# Fitting a nanobody to the helices and strands of RelE

A leucine sits on one helix of the addiction module toxin RelE, from unclassified Candidatus Rokubacteria, making an oily spot among charged neighbors. The nanobody described here was modeled over that helix and the nearby strands. Nothing below was measured: every structure and every outcome is a computed prediction.

Target sequence: MSPWRVDEYRTAAGHSPIRGFIDDLDKDAQADALALIRLAEEYGNRLREPHSKALGGGLFELRRNQVRMFYIFEPGRIVRLLSGVVKKQDRIPPAVLEQARAYQREWEERRAPAKKK

Starting nanobody: EVQLVESGGGLVQPGGSLRLSCAASGFTLRYSIMYWVRQAPGKGLEWVSEILGHFGWTKYPDSVKGRFTISRDNAKNTLYLQMNSLRPEDTAVYYCAKLDTRGPRNTLDYRGQGTLVTVSS

Folding the sequences together gives this model.
């Protein structure tokens, strides 16, 4: 039994940006994404470069060939996949990274315990 | 090493149903991209379903959507195709197939011997 679980983020409306990303990949890139998910299940927070990179603020990036998938850790040995991109050039567009951080904030707010009201 | 064995084909009347099975060995279905493909007499291969790795997301071409359902039992390492509302044009040899995630790219690496489905008109 794997000690880590990989789950997908869904927006409040129920859409999964990571599913949309993976569904649109060509087959070689889909294989890369699946290999990364398997590594995340096997290693969790022990993943290091070249397969994983910390981006600051609790955001991480799975990396294989041109596939990048953004994720966070959660209590209970969970990796939550937020979104992804195919790296076409020498850098990831800033808007893509900012969207991943927006998904992270939305998810963390929704999970936060209710305080007032 | 990698082996795929299809079964469950047969003769069925239009409108009928069949369930195909694919016993897999030498690899773990849960981590693989798996397909059902078919080949009608004198035709090329046509994919008819796909199930994607970890999450088990499925896709179908319009020709079978709503009639065919791919599924798997990860504990038994077995892939299934439930075929409903069968039509004469579904007559074909059906294969399960695996995309190799570790070898050379651009190949659908493995398929079994196939199982014949005949839908009599």
């Amino acid at each position: 039994m794997s000690p880590w679980r990989v789950d997908e983020y869904r927006t409040a409306a129920g859409h999964s940006p990571i599913r949309g990303f993976i569904d649109d990949l060509d087959k070689d890139a889909q294989a890369d994404a699946l290999a990364l998910i398997r590594l995340a299940e096997e290693y969790g927070n022990r993943l290091r470069e070249p397969h994983s990179k910390a981006l600051g603020g609790g955001l991480f990036e799975l990396r294989r060939n041109q596939v990048r998938m953004f994720y966070i850790f959660e209590p209970g040995r969970i990796v939550r996949l937020l979104s992804g991109v195919v790296k076409k050039q020498d850098r990831i567009p800033p808007a893509v990274l900012e969207q991943a951080r927006a998904y992270q904030r939305e998810w963390e707010e929704r999970r936060a315990p209710a305080k007032k009201k | 090493e990698v082996q795929l064995v299809e079964s469950g084909g047969g003769l069925v009347q239009p409108g009928g149903s069949l369930r195909l099975s694919c016993a897999a060995s030498g690899f773990t279905l849960r981590y693989s991209i798996m397909y059902w493909v078919r080949q009608a007499p004198g035709k090329g291969l046509e994919w008819v379903s796909e199930i994607l790795g970890h999450f088990g997301w499925t896709k179908y071409p319009d020709s079978v959507k709503g009639r065919f359902t791919i599924s798997r039992d990860n504990a038994k390492n077995t892939l299934y195709l439930q075929m409903n509302s069968l039509r004469p044009e579904d007559t074909a040899v059906y294969y399960c197939a695996k995309l190799d995630t570790r070898g050379p790219r651009n190949t659908l690496d493995y398929r079994g011997q196939g199982t014949l489905v005949t839908v009599s008109s």

In the starting model, the binder's CDR1 loop followed the helix, placing Ile33 on that leucine, RelE's Leu34. CDR2 reached the strands with Phe55 and Trp57, while CDR3 lay near the target's Lys27, Asp28 and Ala31. Each variant was made from the running best and compared with it.

## CDR1 along the helix

When R30K was modeled, the complex with RelE was stabilized. The binder's Arg30 had formed a salt bridge with the target's Glu41, and lysine formed the same bridge with a smaller charged group. The contacts did not explain the gain, but Lys30 was carried forward.

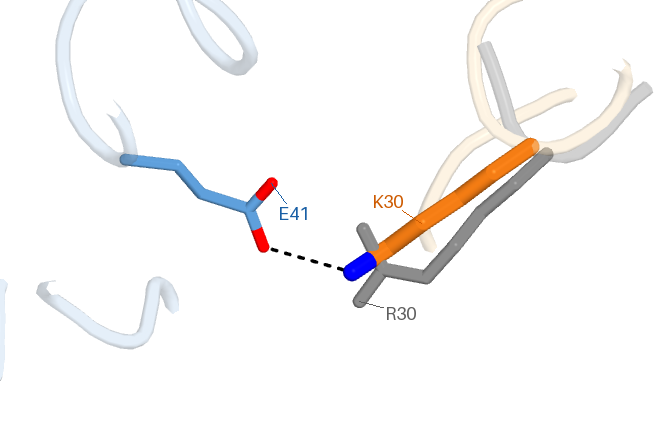
R30K beside RelE's Glu41, with the old side chain in gray, the new one in orange and target residues in blue. Here and below, any dashes link polar atoms that lie close in one sampled model; the text follows the consensus of the predictions, so the two can differ.

Per the model, I33D probably lowered affinity by a wide margin. The binder's Ile33 had rested against RelE's Leu34, and the aspartate variant could not be placed reliably. A carboxylate is costly to pull out of water, and a leucine would presumably offer nothing in return. Isoleucine stayed.

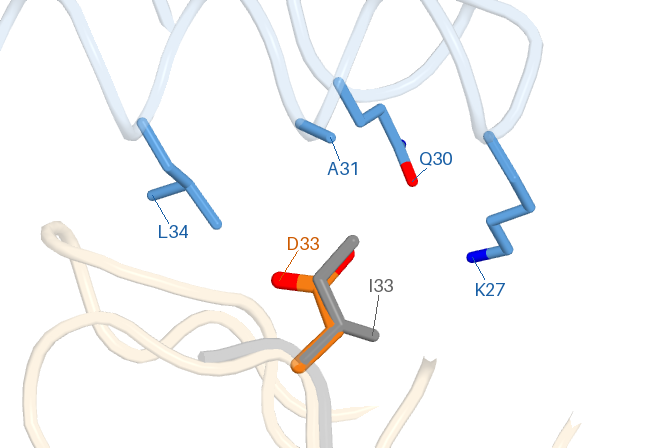
I33D laid onto the earlier pose, with RelE's Lys27, Gln30, Ala31 and Leu34.

Between the running best and the Y31H variant, neither was clearly the better predicted binder. The binder's Tyr31 had lain against RelE's Arg38 and Glu41, hydrogen bonding to the glutamate. Histidine kept the contact with Arg38 and hydrogen bonded to it instead. That looked like an even trade between two polar rings, and tyrosine was retained.

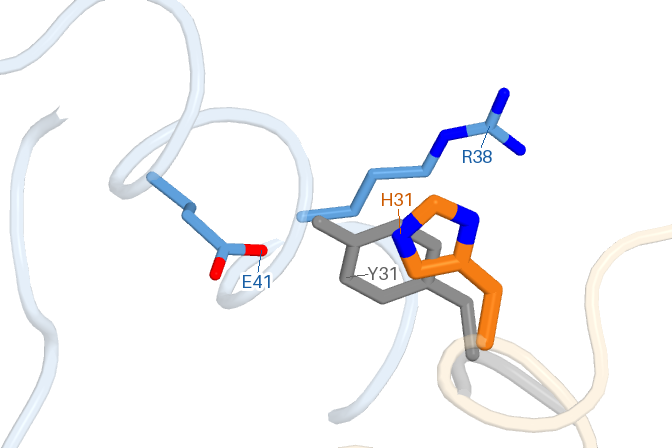
Y31H with RelE's Arg38 and Glu41.

## Around the target's Ala31 and Leu34

On this prediction, T101S made binding little different. Thr101 in CDR3 had sat against RelE's Ala31, which serine, a methyl group smaller, only grazed. Meanwhile, the binder's Ile33 picked up the target's Gln30. Either the methyl mattered little or the new contact compensated, and the mutation was not kept.

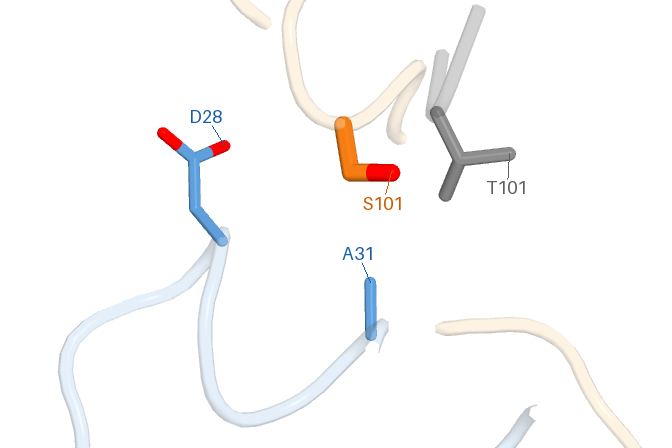
T101S with RelE's Asp28 and Ala31.

With I33S, the binder was predicted to grip RelE far worse. Serine hardly reached the target's Leu34, and new contacts from CDR2 to the target's Ile18 and Arg19 did not make up the difference. Since serine is uncharged, this result and I33D together suggested a need for nonpolar bulk, beyond simply avoiding a charge. The binder kept Ile33.

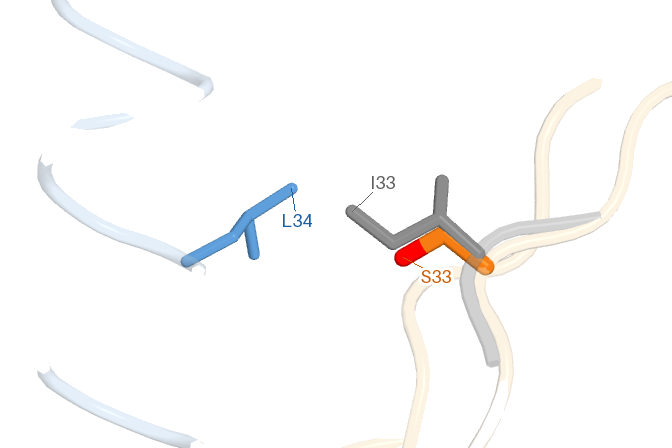
I33S beside RelE's Leu34, with the old binder laid onto the new pose.

## The rings of CDR1 and CDR2 and their neighbors

When Y31N was modeled, the complex was strongly destabilized. The binder's tyrosine had engaged RelE's Arg38 and Glu41, whereas the asparagine variant had no dependable pose and was dropped. Asparagine can hydrogen bond much as histidine does, so the missing ingredient may have been a ring to lay against the arginine.

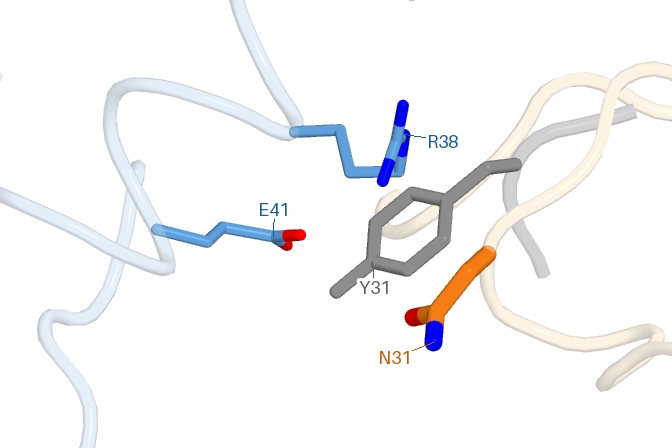
Y31N with RelE's Arg38 and Glu41.

The model indicated that F55I probably cut affinity sharply. The binder's Phe55 had covered Val6, Asp7, Glu8 and Leu81 on RelE's strands, and with isoleucine the docking became uncertain. Hydrophobicity alone was apparently insufficient, perhaps because a short, branched side chain could not span the same surface. Phenylalanine remained.

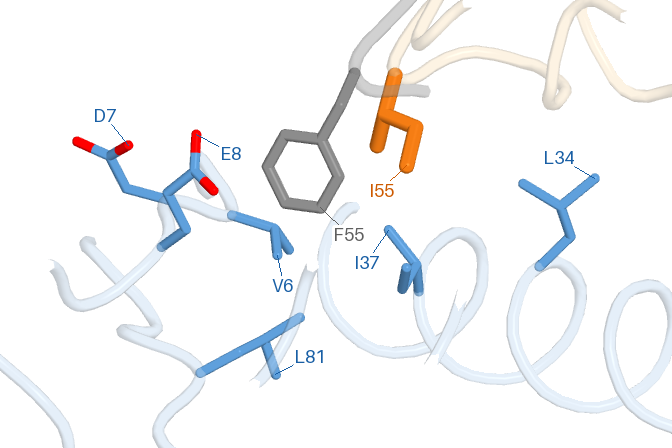
F55I with RelE's Val6, Asp7, Glu8, Leu34, Ile37 and Leu81.

Of the running best and the G53V variant, the better predicted binder was the variant. The binder's Gly53 had only brushed RelE's Leu34, and valine made no consistent target contact at all.

The changes appeared around it. The binder's Ile33, Phe55 and Trp57 gained contacts with the target's Gln30, Ile37 and Ile18, respectively. Its Leu52 left Gln30, and its Lys59 no longer sat near the like charge of RelE's Lys27. Valine restricts a backbone far more than glycine does, so it may have worked by shaping CDR2. Val53 joined Lys30 in the running best.

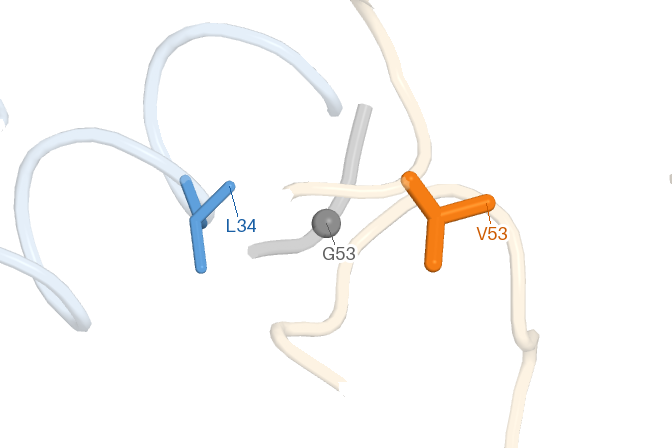
G53V with RelE's Leu34.

On this prediction, Y31L made binding much weaker. The binder's Tyr31 had by now been touching RelE's Ile37 and Arg38 while hydrogen bonding to Glu41. Leucine kept only Arg38, and a salt bridge from the binder's Lys59 to the target's Asp23 also disappeared. Histidine had managed without the Glu41 bond, so loss of the flat ring seemed the likelier cause. Tyrosine stayed.

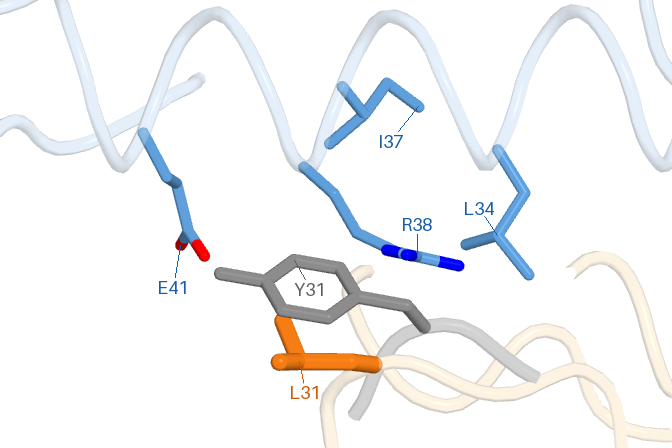
Y31L with RelE's Leu34, Ile37, Arg38 and Glu41.

With F55R, the binder's computed grip was far worse. Its phenylalanine had bridged RelE's strands and Ile37, and the arginine variant gave no trustworthy arrangement. The target's Asp7 and Glu8 might look inviting for a positive charge, but the patch also included the nonpolar Val6 and Leu81, which probably suited it poorly. The mutation was set aside.

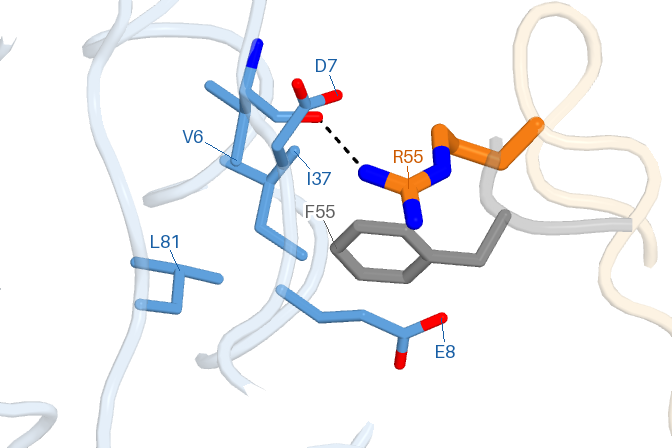
F55R with RelE's Val6, Asp7, Glu8, Ile37 and Leu81.

## The two ends of the helix

When T101F was modeled, the stability of the complex was essentially unaffected. Where the binder's threonine had touched only RelE's Ala31, phenylalanine also reached Lys27, Gln30 and Leu34. A broader footprint thus brought no evident benefit at a position that had also tolerated serine, and threonine was retained.

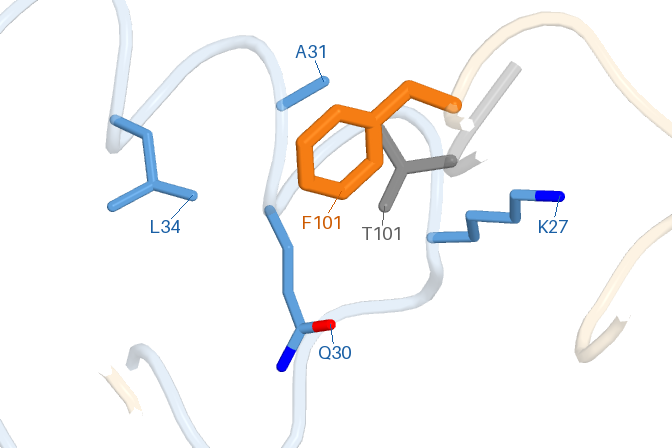
T101F with RelE's Lys27, Gln30, Ala31 and Leu34.

Per the model, K30Y probably left affinity about where it was. Tyrosine gave up the salt bridge and merely skimmed RelE's Glu41, and the binder's Lys59 lost its bridge to the target's Asp23. Neither pairing seemed essential, possibly because water competes well for surface charges. Lys30 stayed in the running best.

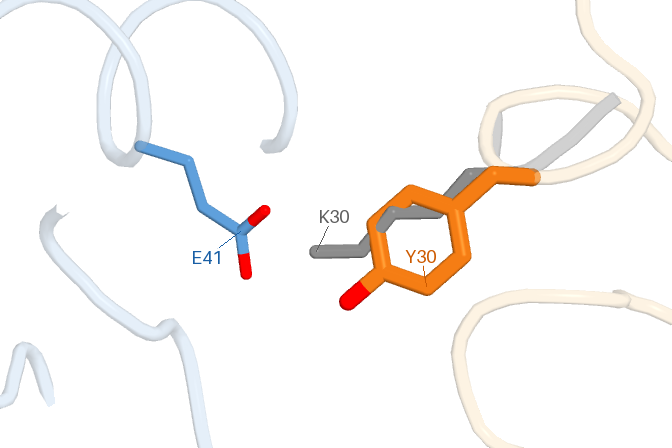
K30Y with RelE's Glu41.

## CDR2 and CDR3 on the flanks of the site

Between the running best and the W57S variant, the prediction favored the variant as the better binder. The binder's Trp57 had lain across RelE's Glu8, Ile18, Arg19 and Ile22, with a hydrogen bond to Glu8. Serine replaced all this with a hydrogen bond to the target's Asp23, and the pose shifted.

The binder's Phe55 left RelE's Val6, reached Ile22 and formed a backbone hydrogen bond with Arg19. Its Leu52 moved from the target's Leu34 to Gln30, and its His54 stopped leaning on Glu41. Removing the bulky indole may have let CDR2 settle more comfortably. Ser57 was carried forward.

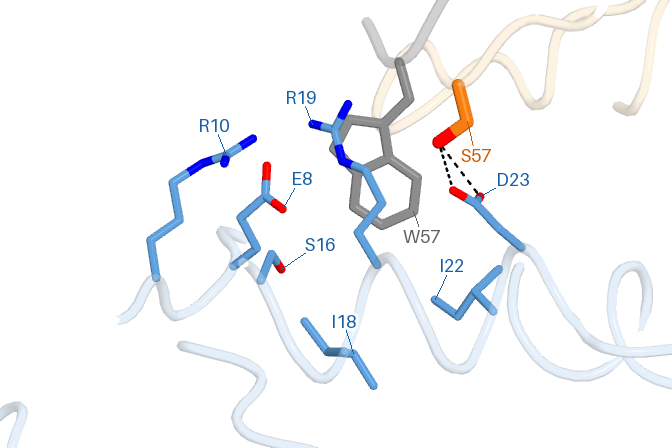
W57S with RelE residues including Glu8, Ile18, Arg19, Ile22 and Asp23.

On the new background, F55R was predicted to make binding much weaker. The binder's Phe55 had now been nestled among RelE's Asp7, Glu8, Ile22 and Leu81, and arginine again left the pose unresolved. The shift had apparently made the patch no more welcoming to a charge, so phenylalanine stayed.

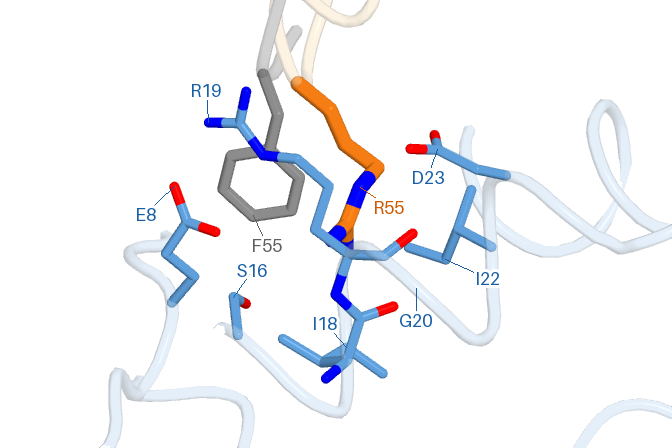
F55R laid onto the earlier pose, with RelE residues including Glu8, Arg19, Ile22 and Asp23.

With N106Y, the modeled binder held RelE far less well. Asn106 in CDR3 had made only glancing contact with the target's Lys27 and Asp28. Tyrosine pressed against RelE's Asp28, Ala31 and Asp32, and hydrogen bonded to Asp32, Arg64 and Asn65.

Across the interface, however, the binder's Phe55 abandoned the target's Asp7, Glu8 and Leu81 for Leu34 and Ile37, while its Ile33 gained Ala31. The attractive local contacts may have come at the price of pulling CDR2 off the strands. Asparagine was kept.

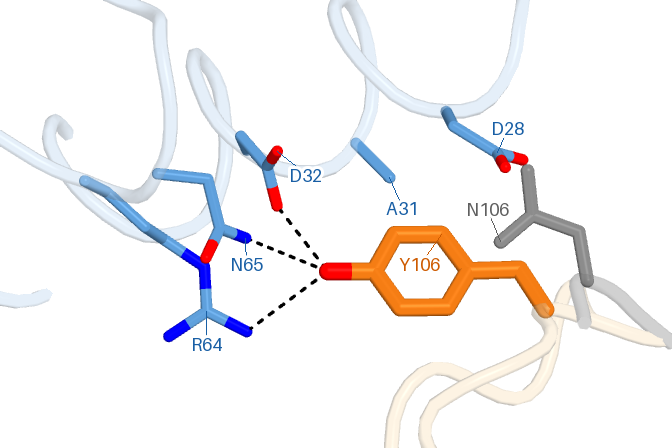
N106Y with RelE's Asp28, Ala31, Asp32, Arg64 and Asn65, the old binder laid onto the new pose.

When F55M was modeled, the complex was greatly destabilized. No reliable pose emerged to show whether methionine could take over the ring's contacts with RelE's strands and Ile22. Methionine is nonpolar and fairly long, but also flexible, which suggested that the rigid, flat shape of phenylalanine mattered. The running best was unchanged.

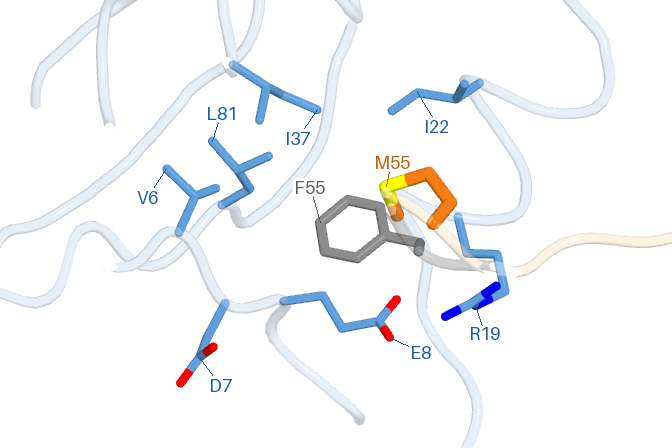
F55M with RelE's Val6, Asp7, Glu8, Arg19, Ile22, Ile37 and Leu81.

## The whole interface

The best design overall carried R30K/G53V/W57S. It was predicted to bind far better than the start, and its interface was modeled with confidence.

Final nanobody: EVQLVESGGGLVQPGGSLRLSCAASGFTLKYSIMYWVRQAPGKGLEWVSEILVHFGSTKYPDSVKGRFTISRDNAKNTLYLQMNSLRPEDTAVYYCAKLDTRGPRNTLDYRGQGTLVTVSS

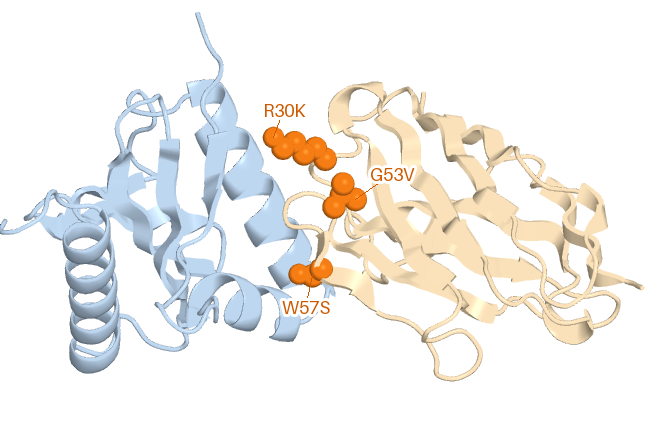
The final complex, with RelE in pale blue, the binder in pale orange and the side chains of R30K/G53V/W57S as orange spheres.

The predictions favored a binder built on three anchors. Position 55 wanted phenylalanine against RelE's strands, with isoleucine, methionine and arginine all faring far worse. Position 33 wanted nonpolar bulk against the target's Leu34, as isoleucine supplied. Position 31 wanted a ring, tyrosine or histidine, beside the target's Arg38.

Around those anchors, the models preferred valine to glycine at binder position 53 and serine to tryptophan at 57. Lysine outranked arginine at 30, although tyrosine did about as well as lysine, and position 101 accepted both small and large side chains. The predictions argued against small polar residues at 33, against removing the ring at 31 or 55, and against tyrosine at 106, where extra contacts coincided with the binder's Phe55 leaving the strands.